# Fitting a helical minibinder to a RusA endonuclease

A surface rich in charged and polar side chains is hard to bind, because water already satisfies most of its groups. A binder must replace the hydrogen bonds it displaces while covering whatever nonpolar surface is available. The site considered here, on a RusA family crossover junction endodeoxyribonuclease from Corynebacterium, poses this problem: a helix of mixed polarity is flanked by loops bearing lysine, arginine and histidine.

Target sequence: MNETNTPPIHLHIQGHPAPQGSKRHIGNGRMIEQSKKLPTWRNTLILHMRNQYKGPPLNQPLHITATFYMPKPQKPKFPHPAVTPDLDKLARALGDALTQARIIKDDARITDWTISKRYHPTGWTGVKCTITPTT

The 93-residue minibinder meets this site with its first and third helices.

Starting sequence: SPEEEKKEELREVRSQFKKLLAFFTSQAKKYEKKFKKLGFDKELKEVYKLLYQIGEIAKNSKPDDEKAVNEMNDLYSKAVPILLDMILEVQAQ

Predicted structure:
């Protein structure tokens, strides 16, 4: 089958996006997760992704388009969420979840990212993601 | 204050746990017959045990209780891979 004819995968997952961060050593060989939000966001992504895509892992060059809709503060500094968490760390968490949920075979398959952070007009938070073959 | 920001983060995570718990439970029930057909009775029992424990913590703790949030995170981290592996096997049929 021609891989370039694979239909786009559209994922729409409500939640509170959290960044993939580094664990810190706390001595005696133990590590601590830096964010309380990441484990919950990761598990939300995995389960919803698996419910929204039921096929085998995609194993081809992939372009991922994603918009992260962030919680809006009462007094935003900017019209867009130009604040923490960093966009690249949100993309890392998304790629990791895509791999863990077996949506894609490996993060290495991603040749193109088109990503942004936004405030949604309605206040919705989560991620809207489209996965297409890289032609 | 830092203390209030931490409590707000904990309440936010707790709210997301409630949504995740409901969804997790619906997924386990959706596939239950297929899981049993494939011989996953033990794994399914473990998943339901973990879900029950998560529900009990949520019921018996305040929304900003850090110990409760940490424990729920740990339990979800054990439960999700088990459910995911079973779902993947069902979907591969």
């Amino acid at each position: 089958m021609n891989e370039t004819n694979t239909p786009p995968i559209h994922l729409h997952i409500q939640g509170h996006p959290a960044p993939q961060g580094s664990k810190r050593h706390i001595g005696n060989g133990r590590m601590i997760e830096q964010s309380k939000k990441l484990p919950t966001w990761r598990n939300t992504l995995i389960l919803h992704m698996r419910n929204q895509y039921k096929g085998p892992p995609l194993n081809q060059p992939l372009h991922i388009t994603a918009t992260f809709y962030m919680p809006k503060p009462q007094k935003p500094k900017f019209p867009h969420p130009a604040v923490t968490p960093d966009l690249d760390k949100l993309a890392r968490a998304l790629g990791d979840a895509l791999t863990q949920a077996r949506i894609i075979k490996d993060d290495a398959r991603i040749t193109d990212w088109t990503i942004s952070k936004r405030y949604h007009p309605t206040g919705w938070t989560g991620v809207k993601c489209t996965i297409t073959p890289t032609t | 204050s830092p203390e209030e920001e931490k409590k707000e983060e904990l309440r936010e995570v707790r709210s997301q746990f409630k949504k995740l718990l409901a969804f997790f439970t619906s997924q386990a029930k959706k596939y239950e017959k297929k899981f049993k057909k494939l011989g996953f009775d033990k794994e399914l029992k473990e998943v339901y045990k973990l879900l029950y424990q998560i529900g009990e913590i949520a019921k018996n703790s305040k929304p900003d209780d850090e110990k409760a949030v940490n424990e729920m995170n740990d339990l979800y981290s054990k439960a999700v891979p088990i459910l995911l592996d079973m779902i993947l096997e069902v979907q591969a049929q």

All structures and binding effects come from a computer model of the interface, not from measurement. Each round makes substitutions in the best design so far, the incumbent, and is judged against it. Substituted residues always belong to the binder, and the residues they touch belong to the target.

## Round 1: leucine 20 to phenylalanine, phenylalanine 23 to leucine

On the binder's first helix, Leu20 rests against target Asn43, while Phe23 covers Leu47, His48 and Asn51. The exchange is predicted to destabilize the complex severely. No reliable binding pose emerges, suggesting that the placement of these side chains matters beyond their combined hydrophobicity.

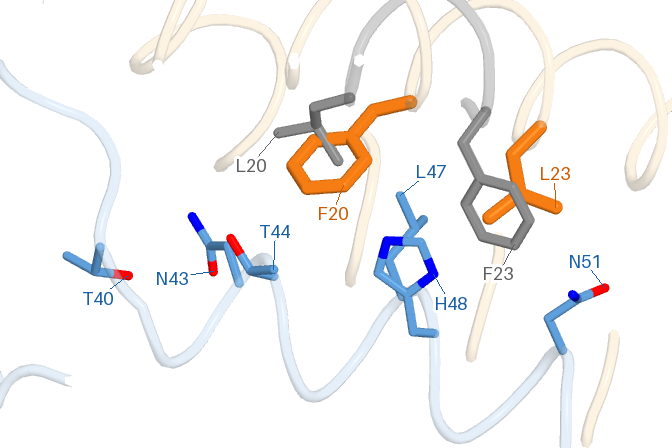
Leucine 20 to phenylalanine and phenylalanine 23 to leucine near target Asn43, Leu47, His48 and Asn51, with old side chains gray, new ones orange and target residues blue. The close-ups each come from a single predicted structure, whose polar contacts are dashed; only those that persist from model to model count as bonds in the text.

## Round 2: asparagine 70 to valine, leucine 84 to phenylalanine

On the third helix, Asn70 hydrogen-bonds to target Lys36, and Leu84 nestles among Ile46, Arg50 and Ala101. The variant ranks far worse and cannot be placed with confidence. Valine lacks a hydrogen-bonding side chain, and the ring may crowd leucine's niche.

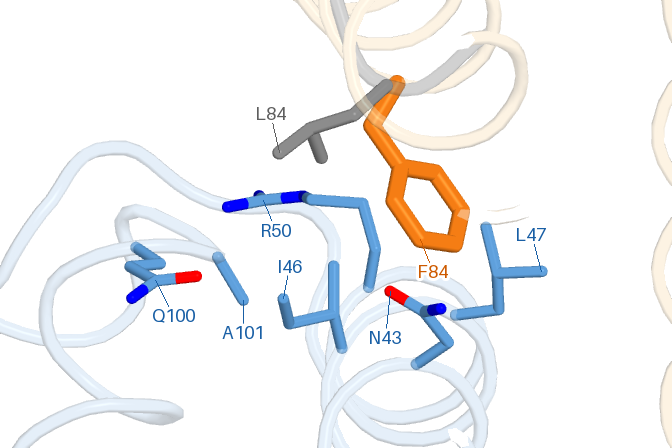
Leucine 84 to phenylalanine, overlaid on the incumbent's pose near target Ile46, Arg50 and Ala101.

## Round 3: glutamine 16 to leucine, phenylalanine 24 to glutamate

Gln16 lies against target Gly15 and hydrogen-bonds to His16, while Phe24 touches Leu47. This pair is predicted to be strongly deleterious. Its pose is uncertain, but removing an amide and setting a charge beside leucine could both be costly.

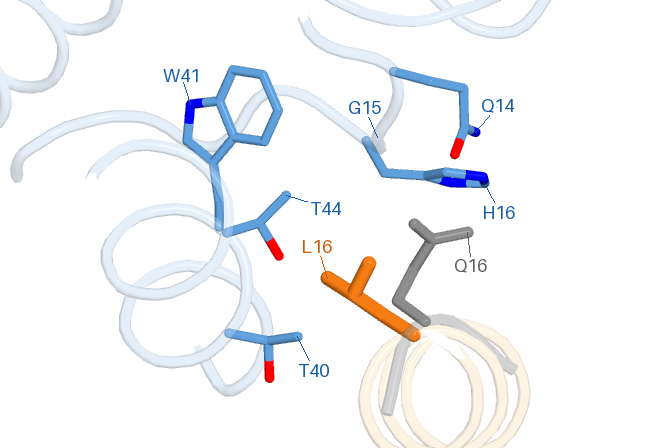
Glutamine 16 to leucine, overlaid on the incumbent's pose near target Gly15 and His16.

## Round 4: phenylalanine 23 to serine, leucine 88 to asparagine

Phe23 spans target Leu47, His48 and Asn51, and Leu88 leans on Arg50 and Arg102. The design ranks far worse, with no dependable pose. Both replacements are polar and probably give up useful nonpolar packing.

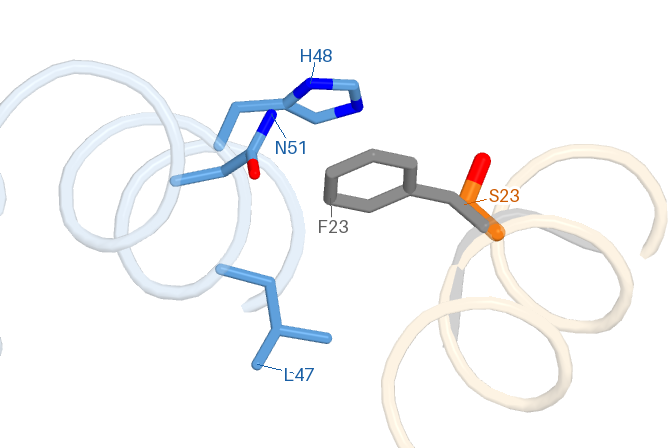
Phenylalanine 23 to serine, overlaid on the incumbent's pose near target Leu47, His48 and Asn51.

## Round 5: serine 77 to threonine, leucine 84 to isoleucine

Ser77 grazes target Pro39 and Asn43, while Leu84 contacts Ile46, Arg50 and Ala101. Marked destabilization is predicted, and the binding geometry is unresolved. Both new residues branch at the beta carbon, close to the backbone, which may suit this helix poorly.

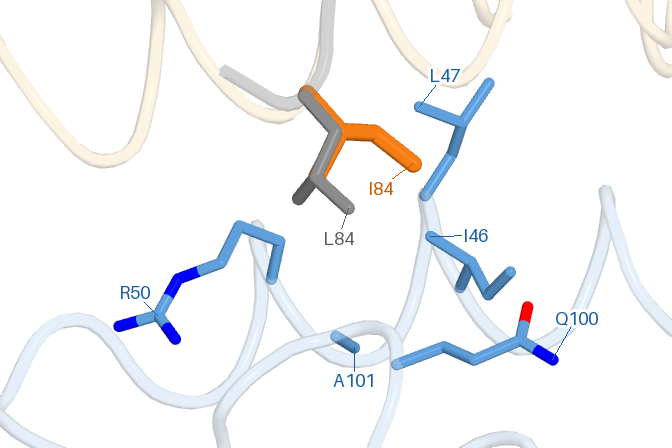
Leucine 84 to isoleucine, overlaid on the incumbent's pose near target Ile46, Arg50 and Ala101.

## Round 6: serine 77 to threonine, valine 80 to serine

Ser77 makes only glancing contact, whereas Val80 sits against target Asn43, Ile46 and Leu47. The result ranks far worse. The binder shifts, with Thr77 brushing Thr40 and Ser80 hydrogen-bonding to Asn43. That bond apparently does not repay the lost packing.

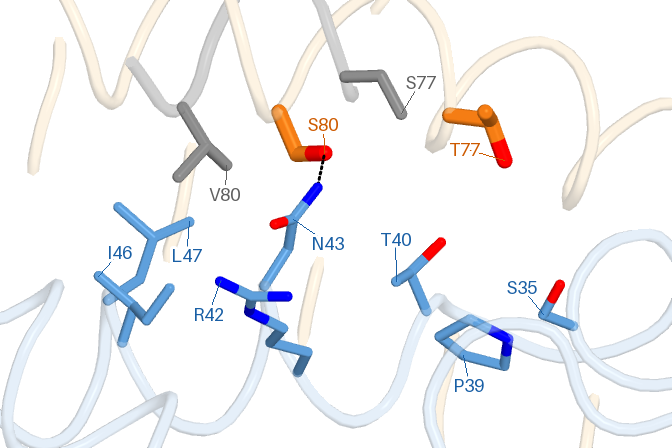
Valine 80 to serine and serine 77 to threonine near target Thr40, Asn43, Ile46 and Leu47.

## Round 7: glutamine 16 to asparagine, phenylalanine 23 to valine

Gln16 reaches the target loop at Gly15 and His16, and Phe23 meets the helix around Leu47. Shortening both is predicted to be highly deleterious. No trustworthy pose results, perhaps because the smaller side chains fall short of their partners.

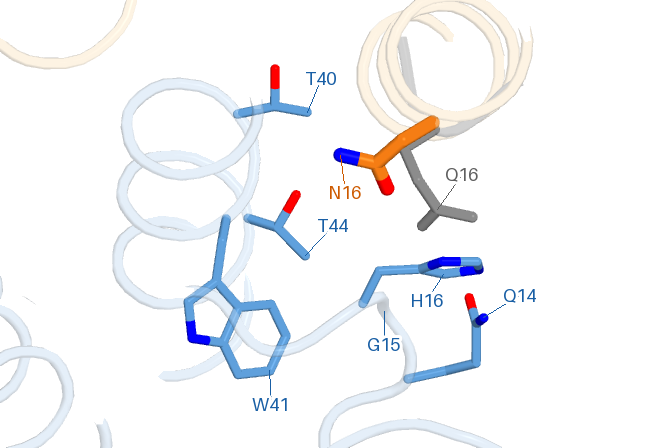
Glutamine 16 to asparagine, overlaid on the incumbent's pose near target Gly15 and His16.

## Round 8: phenylalanine 17 to isoleucine, leucine 83 to glycine

Phe17 rests on target Thr40, and Leu83 just reaches Leu47. The variant ranks far worse and has no well-defined placement. Flexible glycine may weaken the third helix, although isoleucine could also fit poorly.

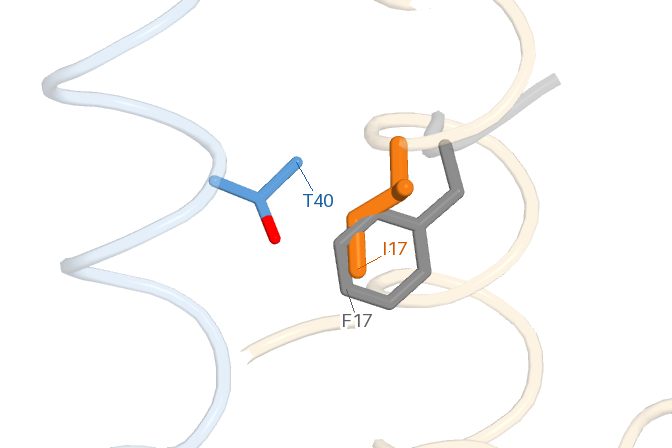
Phenylalanine 17 to isoleucine, overlaid on the incumbent's pose near target Thr40.

## Round 9: phenylalanine 17 to leucine, asparagine 73 to glutamate

Phe17 contacts target Thr40. Asn73 touches Pro39 and hydrogen-bonds to Thr40 and the backbone of Lys36. These substitutions are predicted to stabilize the complex, and both pass into a new incumbent.

Leu17 keeps the Thr40 contact. Glu73 gives up the Lys36 bond but lies against Pro39 and Thr40, hydrogen-bonding to both the side chain and backbone of the latter. A carboxylate can accept bonds from a hydroxyl and a backbone NH together, a plausible source of the gain, though leucine's share cannot be separated.

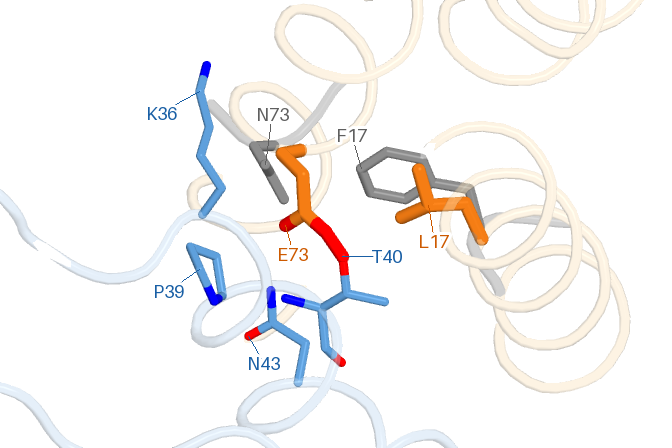
Asparagine 73 to glutamate and phenylalanine 17 to leucine near target Lys36, Pro39 and Thr40.

## Round 10: glutamine 16 to threonine, lysine 19 to leucine

In the new incumbent, Gln16 adjoins target Gly15 and His16, and Lys19 skims Gln14. The pair ranks far worse. Thr16 contacts Thr40 instead, and Leu19 finds no lasting partner, so disengagement from the target loop is a likely cause.

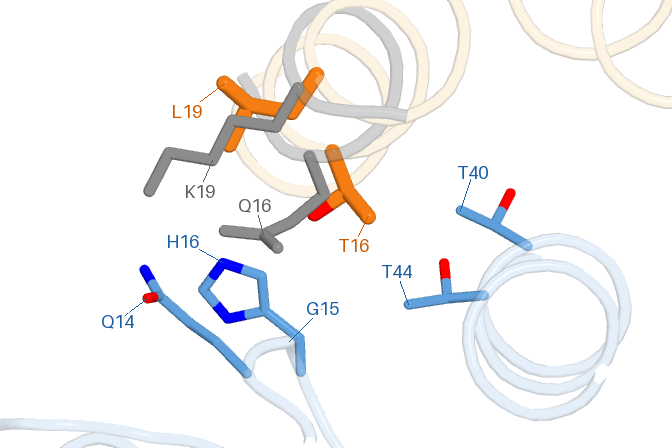
Glutamine 16 to threonine and lysine 19 to leucine near target Gln14, Gly15, His16 and Thr40.

## Round 11: serine 77 to glutamate, leucine 88 to aspartate

Ser77 lightly touches target Asn43, while Leu88 lies against Arg50 and Arg102. The two acids are predicted to destabilize the complex greatly, leaving its geometry uncertain. Arginine offers a hydrocarbon stem as well as a charge, and leucine may use that surface better than a short carboxylate can.

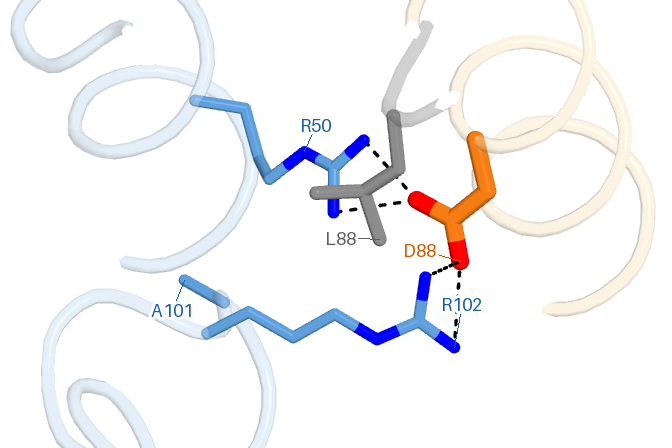
Leucine 88 to aspartate near target Arg50, Ala101 and Arg102.

## Round 12: glutamine 16 to phenylalanine, glutamate 66 to tyrosine

Gln16 meets target Gly15 and His16, and Glu66 forms a salt bridge with Lys36. This design ranks worse. Phe16 retains both loop contacts, while Tyr66 lies against Lys36 and hydrogen-bonds to it. Trading an ion pair for a neutral bond may contribute, as may losing the glutamine amide.

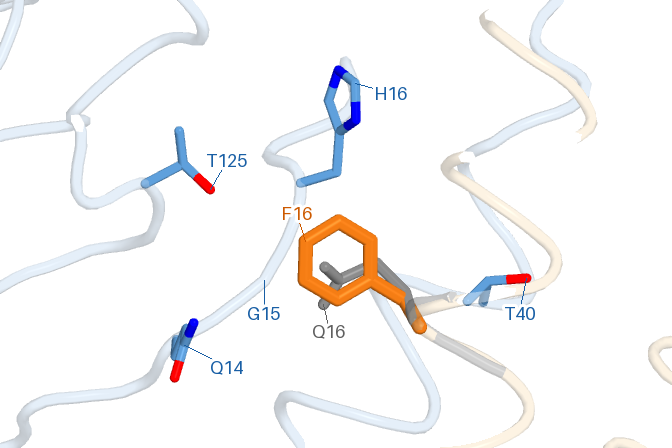
Glutamine 16 to phenylalanine near target Gly15 and His16.

## Round 13: glutamate 12 to lysine, leucine 84 to glutamate

Glu12 touches and hydrogen-bonds to target His16, and Leu84 occupies the niche formed by Ile46, Arg50 and Ala101. The predicted effect is strongly deleterious. The binder adopts a different pose, with Lys12 against the similarly charged Arg102 and Glu84 hydrogen-bonded to Thr44. The original arrangement presumably accommodates one or both new charges poorly.

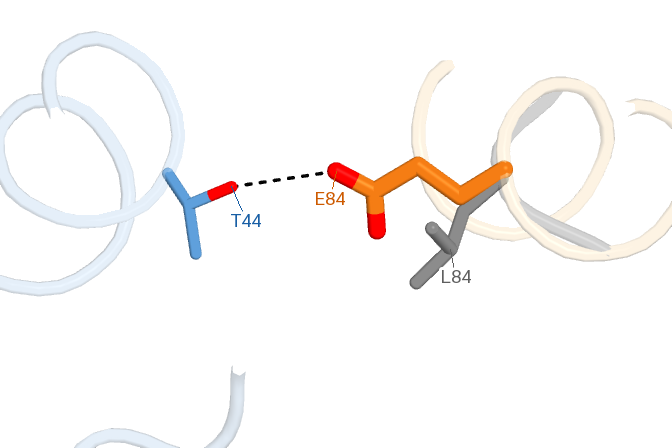
Leucine 84 to glutamate near target Thr44, with the incumbent overlaid on the new pose.

## Round 14: valine 13 to isoleucine, tyrosine 76 to methionine

Val13 contacts target Lys37, and Tyr76 only brushes Asn43. The variant ranks better and becomes the incumbent, carrying both substitutions forward.

Ile13 reaches Lys36 as well as Lys37, Met76 remains marginal at Asn43, and the binder's unchanged Ser77 gains a hydrogen bond to Asn43. Isoleucine's extra carbon may cover more of the lysine stems, and removing the ring may let neighboring groups settle. Neither substitution can be credited alone.

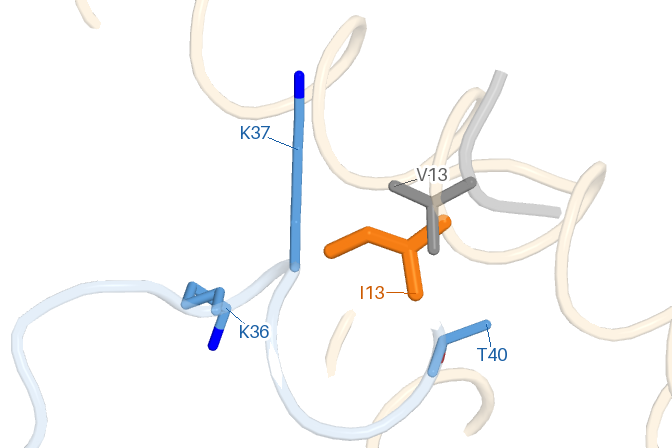
Valine 13 to isoleucine near target Lys36, Lys37 and Thr40.

## Round 15: valine 80 to serine, leucine 84 to glutamate

Val80 now touches target Asn43 and Leu47, and Leu84, one turn along, meets Ile46, Arg50 and Ala101. Severe destabilization is predicted, with no credible pose. Polar groups here would probably shed water without adequate compensation.

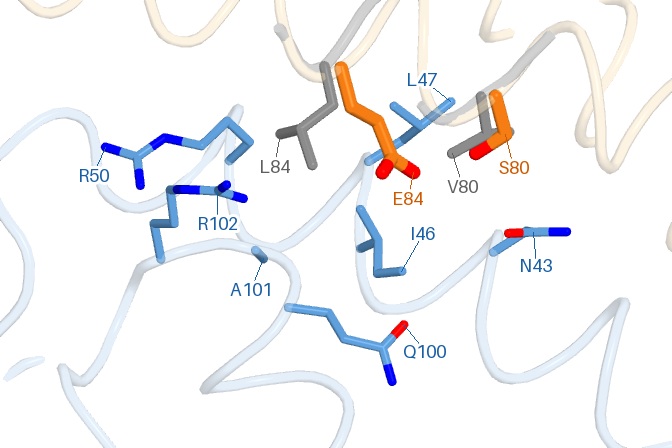
Leucine 84 to glutamate and valine 80 to serine, overlaid on the incumbent's pose near target Asn43, Ile46, Leu47 and Arg50.

## Round 16: phenylalanine 23 to leucine, leucine 84 to glutamine

Phe23 covers target Leu47, His48 and Asn51, while Leu84 fills the niche beside Ile46. The combination ranks far worse, and its contacts cannot be assigned. Reduced nonpolar coverage from both binder helices is a reasonable explanation.

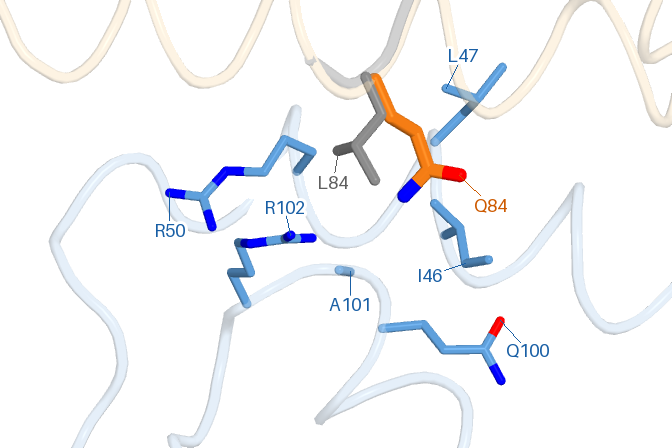
Leucine 84 to glutamine, overlaid on the incumbent's pose near target Ile46, Arg50 and Ala101.

## Round 17: glutamate 9 to isoleucine, leucine 20 to alanine

Glu9 lies along target Lys37, and Leu20 against Asn43 and Thr44. Together the substitutions are predicted to be highly deleterious. Neither new residue keeps a steady contact, and the binder shifts: its Glu12 loses a salt bridge to Lys37, and its Ile13 leaves Lys36 and Lys37. The original residues may therefore help position their neighbors.

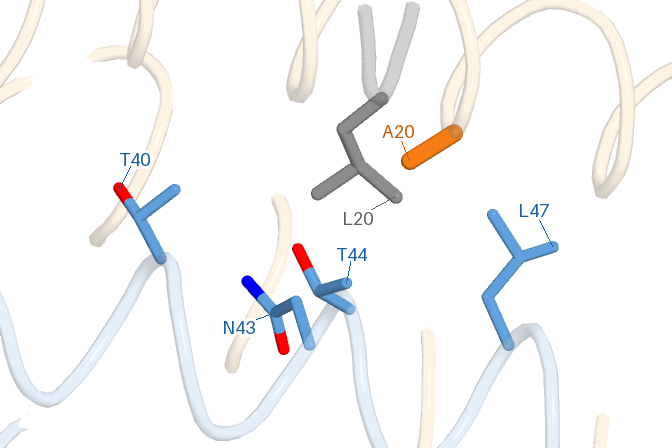
Leucine 20 to alanine near target Asn43 and Thr44.

## Round 18: phenylalanine 23 to glutamine, leucine 88 to glutamate

Phe23 sits over target Leu47, His48 and Asn51, and Leu88 against Arg50 and Arg102. The variant ranks far worse, without a reliable pose. Any attraction between glutamate and the arginines seems insufficient to offset the loss of two hydrophobic side chains.

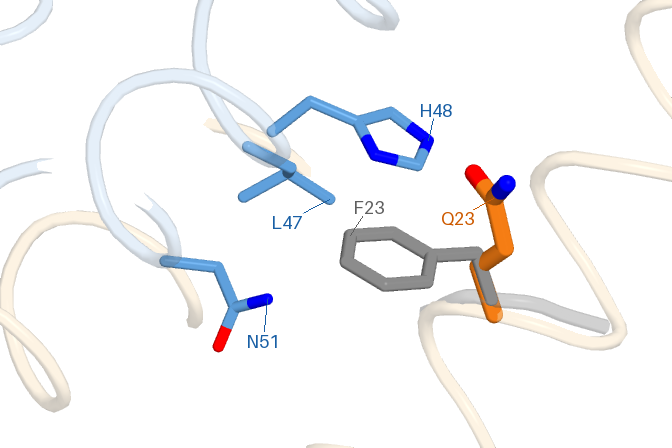
Phenylalanine 23 to glutamine, overlaid on the incumbent's pose near target Leu47, His48 and Asn51.

## Round 19: tyrosine 31 to arginine, leucine 84 to methionine

Tyr31 grazes target Lys54, and Leu84 contacts Ile46, Arg50 and Ala101. The pair is predicted to destabilize the complex sharply, and no clear pose is found. Arginine may repel Lys54, while flexible methionine may fill the niche less snugly.

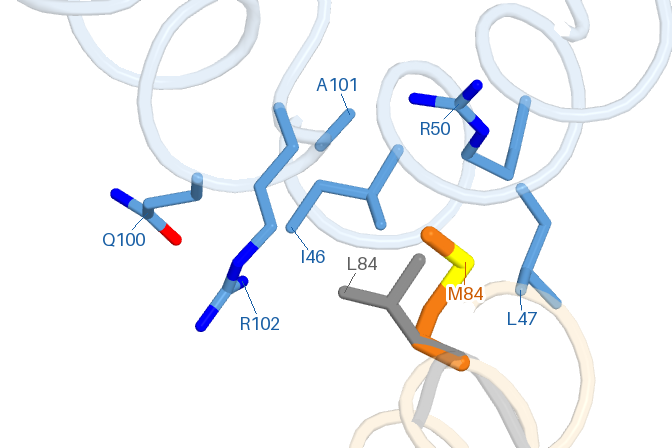
Leucine 84 to methionine, overlaid on the incumbent's pose near target Ile46, Arg50 and Ala101.

## The resulting design

The best design is the incumbent from round 14, which ranks far better than the start. It carries valine 13 to isoleucine, phenylalanine 17 to leucine, asparagine 73 to glutamate and tyrosine 76 to methionine.

Final sequence: SPEEEKKEELREIRSQLKKLLAFFTSQAKKYEKKFKKLGFDKELKEVYKLLYQIGEIAKNSKPDDEKAVNEMEDLMSKAVPILLDMILEVQAQ

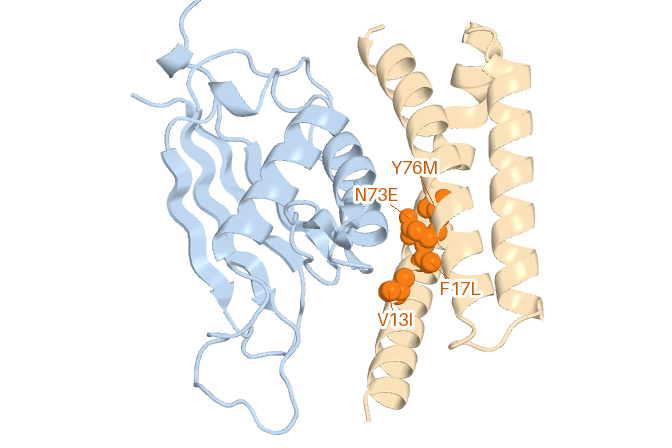
The final complex, with the target pale blue, the binder pale orange and side chains that differ from the start as orange spheres.

## What this target wants from a binder

Because substitutions come in pairs, preferences at single positions are inferences. The predictions favor a hydrophobic center, with binder Leu20, Phe23, Phe24 and Val80 covering the target helix around Leu47, Leu84 beside Ile46 and Ala101, and Leu88 against Arg50 and Arg102. Shape appears to matter, since every variant replacing Phe23 or Leu84 ranks far worse, even when the replacement is nonpolar.

Around this center, they favor aliphatic residues at binder positions 13 and 17, facing the target lysines and Thr40, along with well-placed polar groups. In the final model, binder Glu73 hydrogen-bonds to target Thr40 and Asn43, Ser77 to Asn43, and Gln16 to His16, while Glu12 and Glu66 form salt bridges with Lys37 and Lys36, respectively.

The predictions disfavor shrinking the central side chains, making them polar, or replacing Gln16. They also disfavor acids at binder positions 84 and 88, where the nearby target arginines appear better served by packing than by an opposite charge.